Interviewer: The target is a DUF2383 domain-containing protein from Blastopirellula: MNTIFQLDEETLTALHELTRVLHDSQTALTDSAAKVECPQTARLFYELATRRAQLEHELRQYIQLNDQNPPSSGTLMGEAQKLWMALRSSVSGGKLEFILADMERLEDYLVDEYKKLLPKTAGSPLSAVFHEQFVAVKQGRDQVREFRQQKLQ

The starting minibinder is: GYNLEGFSPEVADLLTQVLDIAAEYVEEGGTSEELEDQLEDILYQLLELGADDPQPALEENMSEDAFKAVEKVARRMKRKQ

Predicted starting complex, target first:
């Protein structure tokens, strides 16, 4: 277990950054799920939020194993994106098409953060962990995209 | 110049105004209610146009302090709703 207790700077940076972005995704999904009137949309968002929280918890454990304090909050960008979603929802009267479009963009951002960080951690003891999380995040984003396409026809 | 690729000309013009006004707001000490009102008006115009989320593009083209100023105005807009 020595290598997971002495991760390099790039791996530790990736752990902190992805933890923050996962928190942003989880809270956006939870907040939106609580407000949407469509039961199928709310179920999807709660299910994805649970999966994001599980991924976040796993990363926090690795940060703690390296004697660091996991982040207590998300990112400035995540707060900005959630705020834009809330304003768009208010202006549109909560139209489902805008809620789904904005969620897909937020999930795309999460996928892109993994894509950006995966090459930097390829030699890390955690590379398989990051790759498996990337697959899970991408599958969740694809679910939002496919669900949105169904609703927009 | 700013990198606003991917936005329509009308949206890009409004985003340029946000970037310029936010920079001025920070330079003047971050307290001008007039500049806050201008930012708010432009953000409402962007929302009325159905603009895609501009936050990544804004963050990429401005200082952290300017980005926080835009977010302060957006938060004020939410409180009014």

Designer: All structures and effects on binding discussed here are computed by a model rather than measured.

Interviewer: The first variant combines L43F, E59R and A74L. Originally, binder L43 only grazes target W84, E59 rests on target M77, and A74 hardly reaches target L83 and L87. What happens?

Designer: The combination is expected to enhance affinity and becomes the parent. F43 packs against target W84, R59 stays on target M77, and L74 meets target A80, L83, W84 and L87. The larger hydrophobic side chains probably fill gaps around the tryptophan, though no single replacement can take the credit.

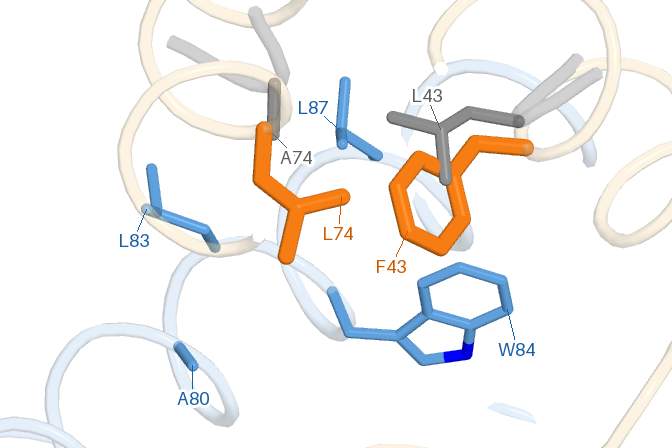
Binder A74L and L43F, with old side chains gray and new ones orange, beside target A80, L83, W84 and L87 in blue. Throughout, dashed lines are the polar contacts of just the one model drawn; the discussion ignores those that don't recur across predictions.

Interviewer: What about Q55F, in the binder's third helix? The glutamine lies against target A80 and Q81.

Designer: Predicted affinity is about the same, so the parent stays. The ring adds target M77 and W84, but binder D53 leaves that tryptophan and binder E71 leaves target A80. The gains and losses may cancel.

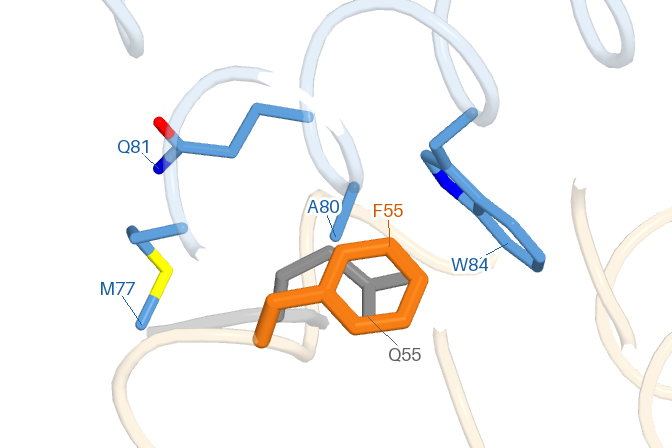
Binder Q55F beside target M77, A80, Q81 and W84.

Interviewer: In the fourth helix, binder F67 touches target L76, M77 and A80. How does F67W fare?

Designer: It is expected to reduce affinity sharply. Tryptophan reaches the same residues, but binder L46 loses target W84, and binder D53 and Q55 lose target Q81. The bulkier ring may shift how the whole binder sits.

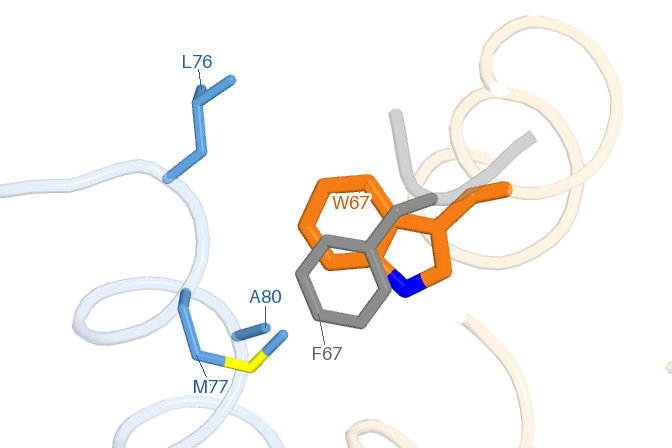
Binder F67W with target L76, M77 and A80.

Interviewer: Further along, binder K78 rests on target L83 and A86. What does K78I do?

Designer: This replacement is expected to reduce affinity greatly. Isoleucine keeps target L83 and trades A86 for L87, while binder G50 loses a backbone hydrogen bond to target R88. Lysine's long, flexible chain can serve as a packing surface, and a shorter, branched one may fit this spot poorly.

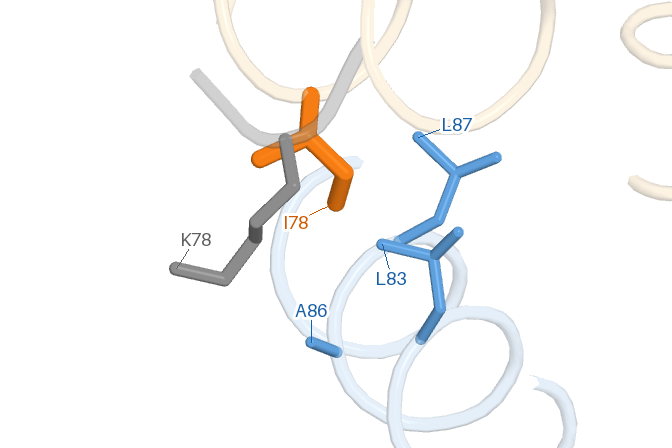
Binder K78I near target L83, A86 and L87.

Interviewer: And F43R, where the binder's second helix meets target W84?

Designer: Expect it to reduce affinity severely. The model finds no reliable placement for this variant, so its contacts are unknown. Arginine can stack on tryptophan, but putting a charge in this hydrophobic cluster is probably too costly.

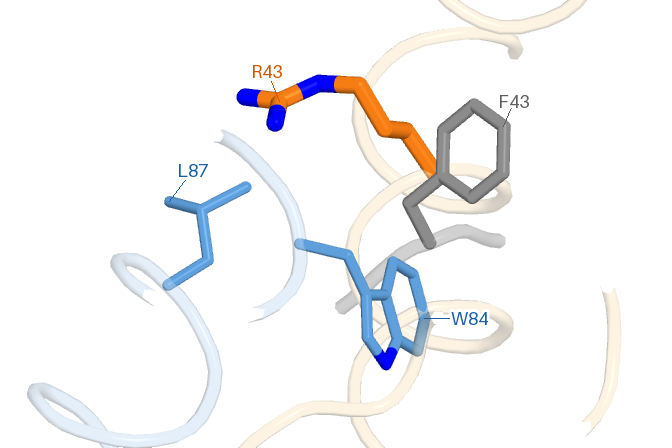
Binder F43R laid onto the parent's pose, with target W84 and L87.

Interviewer: Binder R75 forms a salt bridge with target E79 and leans on target L83. What follows from R75V?

Designer: It is expected to reduce affinity. Valine cannot form the bridge and scarcely reaches target L83. Lost reach is a plausible cause, perhaps along with the lost charge.

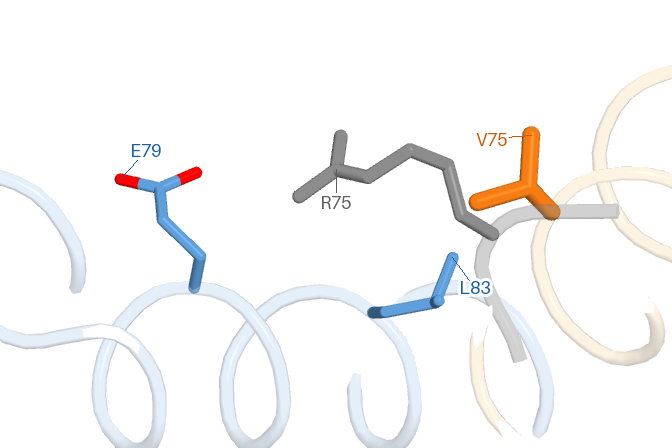
Binder R75V beside target E79 and L83.

Interviewer: Binder L74 sits among target A80, L83, W84 and L87. How about L74F?

Designer: The replacement is expected to reduce affinity. Phenylalanine keeps those neighbours except A80, but binder F43 and L46 come off target W84, and binder L47 comes off target L87. The ring seems to wedge the binder's second helix away.

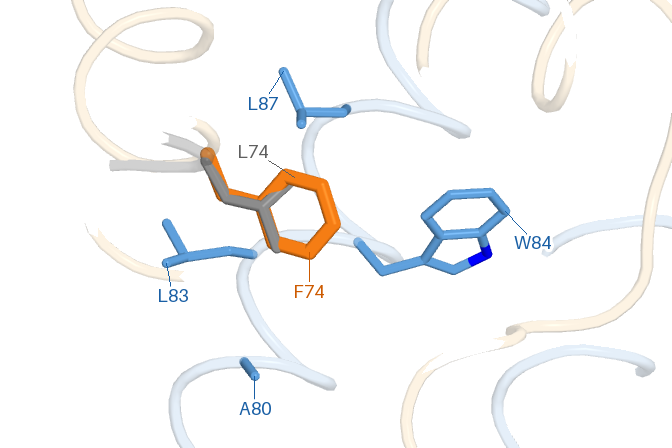
Binder L74F among target A80, L83, W84 and L87.

Interviewer: Back at binder F67, on target L76, M77 and A80, what is the prediction for F67Y?

Designer: That too is expected to reduce affinity. Tyrosine makes no consistent contact with the target. It adds only a hydroxyl, which suggests that this nonpolar patch has little room or no partner for a polar tip.

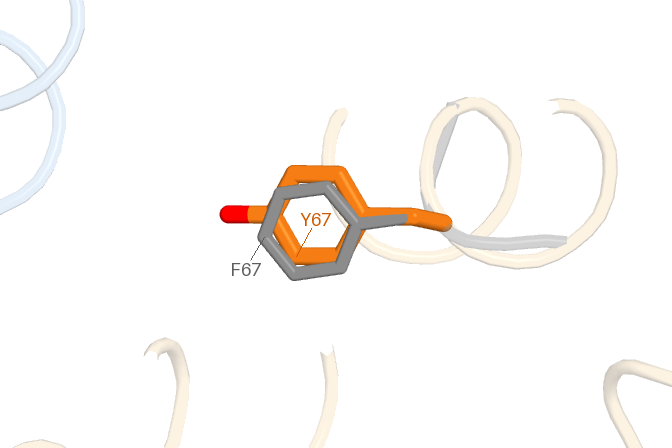
Binder F67Y, with the parent laid onto the new pose and no target residue close enough to draw.

Interviewer: The binder's own Q81, at its C-terminus, hydrogen-bonds to target S90. What does Q81H bring?

Designer: Histidine there is expected to reduce affinity. It still touches target S90, but without the hydrogen bond. Glutamine's flexible amide probably meets the serine hydroxyl more easily than a rigid ring does.

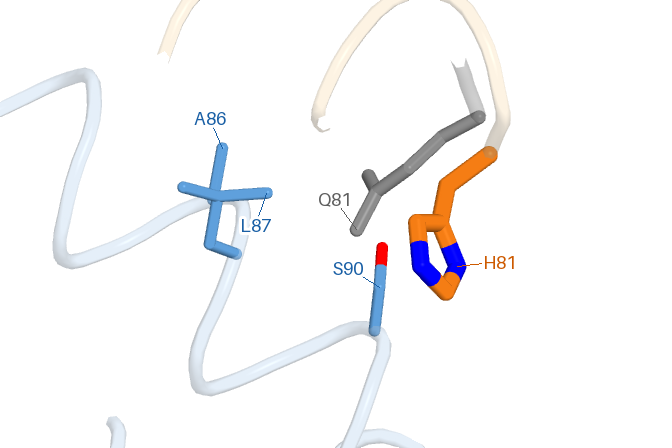
Binder Q81H near target A86, L87 and S90.

Interviewer: Another variant joins P54F, E71Y and L74F. Binder P54 touches target W84. Binder E71 touches target L76, A80 and L83, close to the negative charge of target E79, and binder L74 contacts target A80, L83, W84 and L87. How do they do together?

Designer: Affinity is expected to hold roughly steady, and the parent is kept. F54 stays on target W84, Y71 keeps the glutamate's neighbours and packs against target E79, and F74 loses target L87. Since L74F alone is unfavourable, the other replacements apparently compensate, perhaps by removing the repulsion between glutamates.

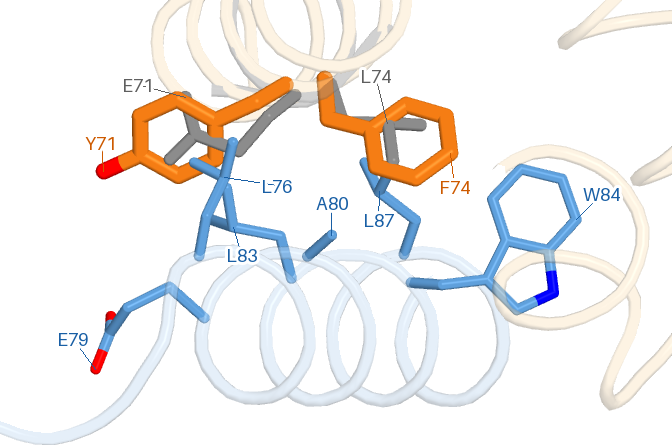
Binder E71Y and L74F with target L76, E79, A80, L83, W84 and L87.

Interviewer: What of P54V, K68M and R75Y together? Binder P54 lies on target W84, K68 on target L76, and R75 on target L83 while pairing with target E79.

Designer: Little change in affinity is predicted, so these are not carried forward. Each new side chain keeps its packing partner. The bridge to target E79 disappears, and binder D53 takes over from D52 in pairing with target R105. Tyrosine may cover target L83 where valine cannot, though the accompanying replacements could mask a cost.

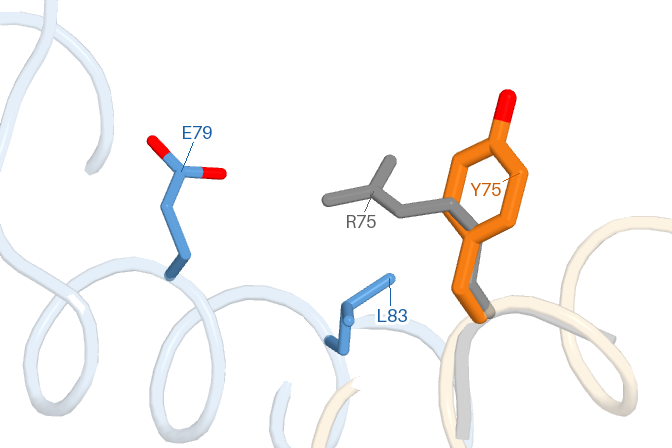
Binder R75Y beside target E79 and L83.

Interviewer: Now take E71I alone. The binder's glutamate contacts target L76, A80 and L83, near the like-charged target E79.

Designer: This variant is expected to enhance affinity and becomes the new parent. Isoleucine packs against target L76, E79 and A80. Elsewhere, binder Y44 gains target V91 and binder E64 gains target L76, although a hydrogen bond and a salt bridge to target R88 are lost. The likely benefit is removing charge repulsion while giving a largely nonpolar patch a nonpolar partner.

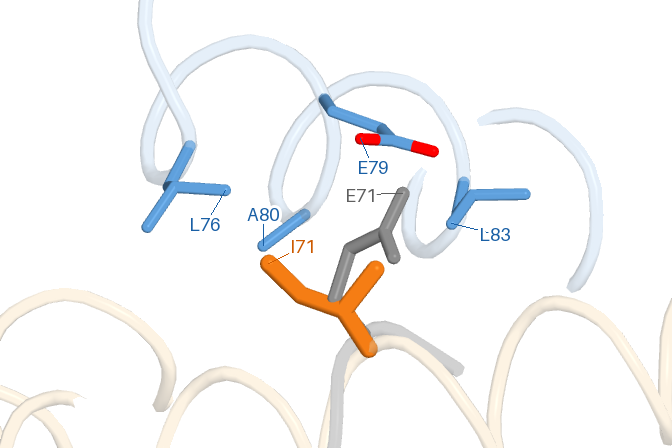
Binder E71I with target L76, E79, A80 and L83.

Interviewer: In that parent, binder L46 lies against target W84. What happens with L46D?

Designer: It is expected to reduce affinity drastically. No trustworthy bound arrangement emerges, so contacts cannot explain the result. Presumably a short, charged aspartate is a poor cover for the tryptophan and resists giving up its water.

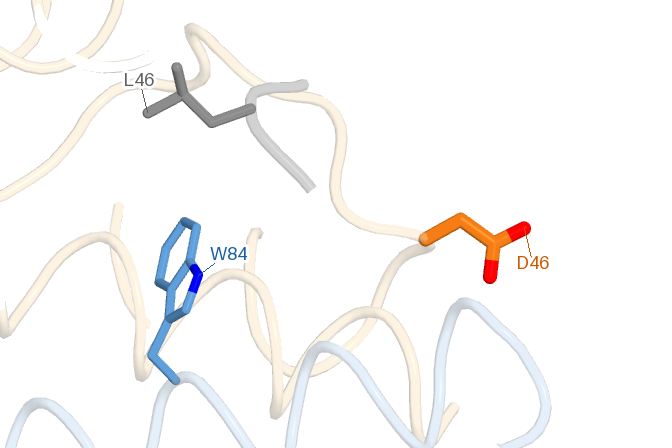
Binder L46D laid onto the parent's pose, with target W84.

Interviewer: Its neighbour, binder L47, touches target W84, L87 and R88. How does L47F compare?

Designer: Predicted affinity is essentially unchanged, and the parent keeps leucine. Phenylalanine contacts the same residues, which suggests there is room for a larger hydrophobic group but little to gain from it.

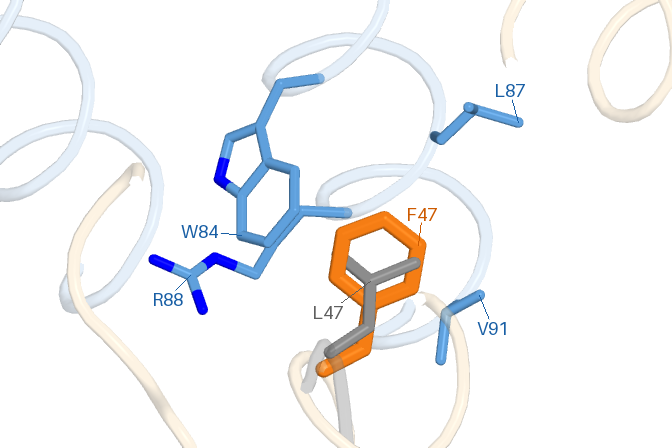
Binder L47F near target W84, L87, R88 and V91.

Interviewer: And L47D, replacing that same leucine on target W84, L87 and R88?

Designer: Aspartate is expected to reduce affinity steeply. It forms a salt bridge with target R88 and touches target V91, but abandons target W84 and L87. Binder F43 also loses the tryptophan, and binder L74 loses target L87. The new charge pair apparently cannot repay the lost hydrophobic packing.

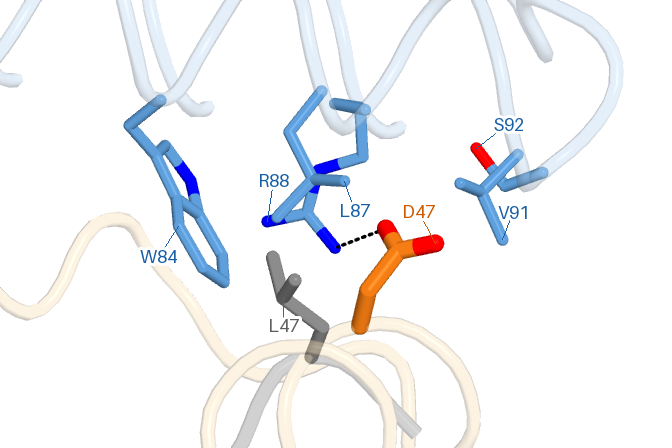
Binder L47D with target W84, L87, R88, V91 and S92.

Interviewer: What does F67M do to the binder's contact with target L76, M77 and A80?

Designer: It is expected to reduce affinity. Methionine merely brushes target A80. Taken with the tryptophan and tyrosine variants, this suggests that the patch favours phenylalanine's particular size and flat shape as well as its hydrophobicity.

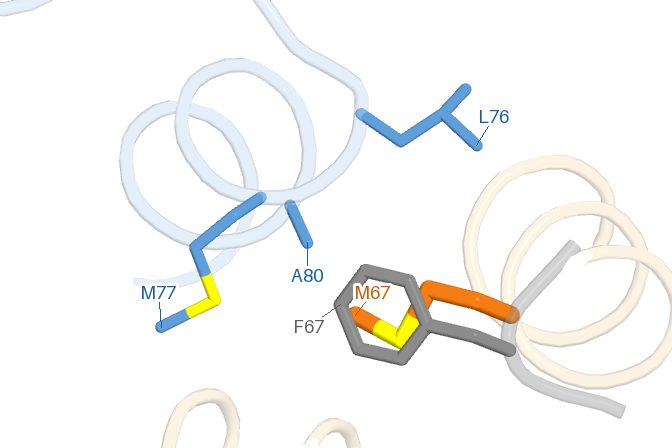
Binder F67M beside target L76, M77 and A80.

Interviewer: Which design comes out best overall?

Designer: The one carrying L43F, E59R, E71I and A74L, which together are expected to enhance affinity greatly over the start: GYNLEGFSPEVADLLTQVLDIAAEYVEEGGTSEELEDQLEDIFYQLLELGADDPQPALRENMSEDAFKAVIKVLRRMKRKQ

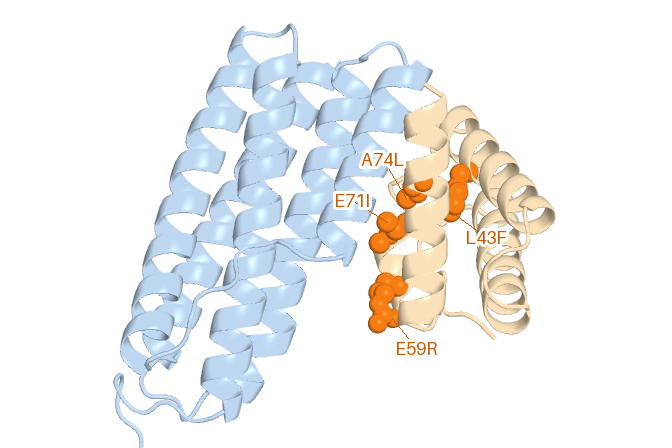
The final complex, with the target pale blue, the binder pale orange and the side chains that differ from the start as orange spheres.

Interviewer: So what does this target want from a binder?

Designer: The predictions favour hydrophobic cover along the target's helical surface from L76 to V91. Binder F43, L46, L47 and L74 gather around target W84, with leucine preferred to phenylalanine at 74 and either accepted at 47. Beside target L76 and A80, they favour phenylalanine at binder position 67 and an uncharged side chain such as isoleucine at 71, next to target E79.

Around that core, they favour long side chains at binder positions 75 and 78, and glutamine at 81 to hydrogen-bond with target S90. Binder D52 pairs with target R105, though no variant isolates its value, while binder positions 54 and 55 appear tolerant. The things to avoid are charge at binder positions 43, 46 and 47, even when it offers a salt bridge, shorter branched residues at 75 and 78, and a larger, more polar or more flexible side chain at 67.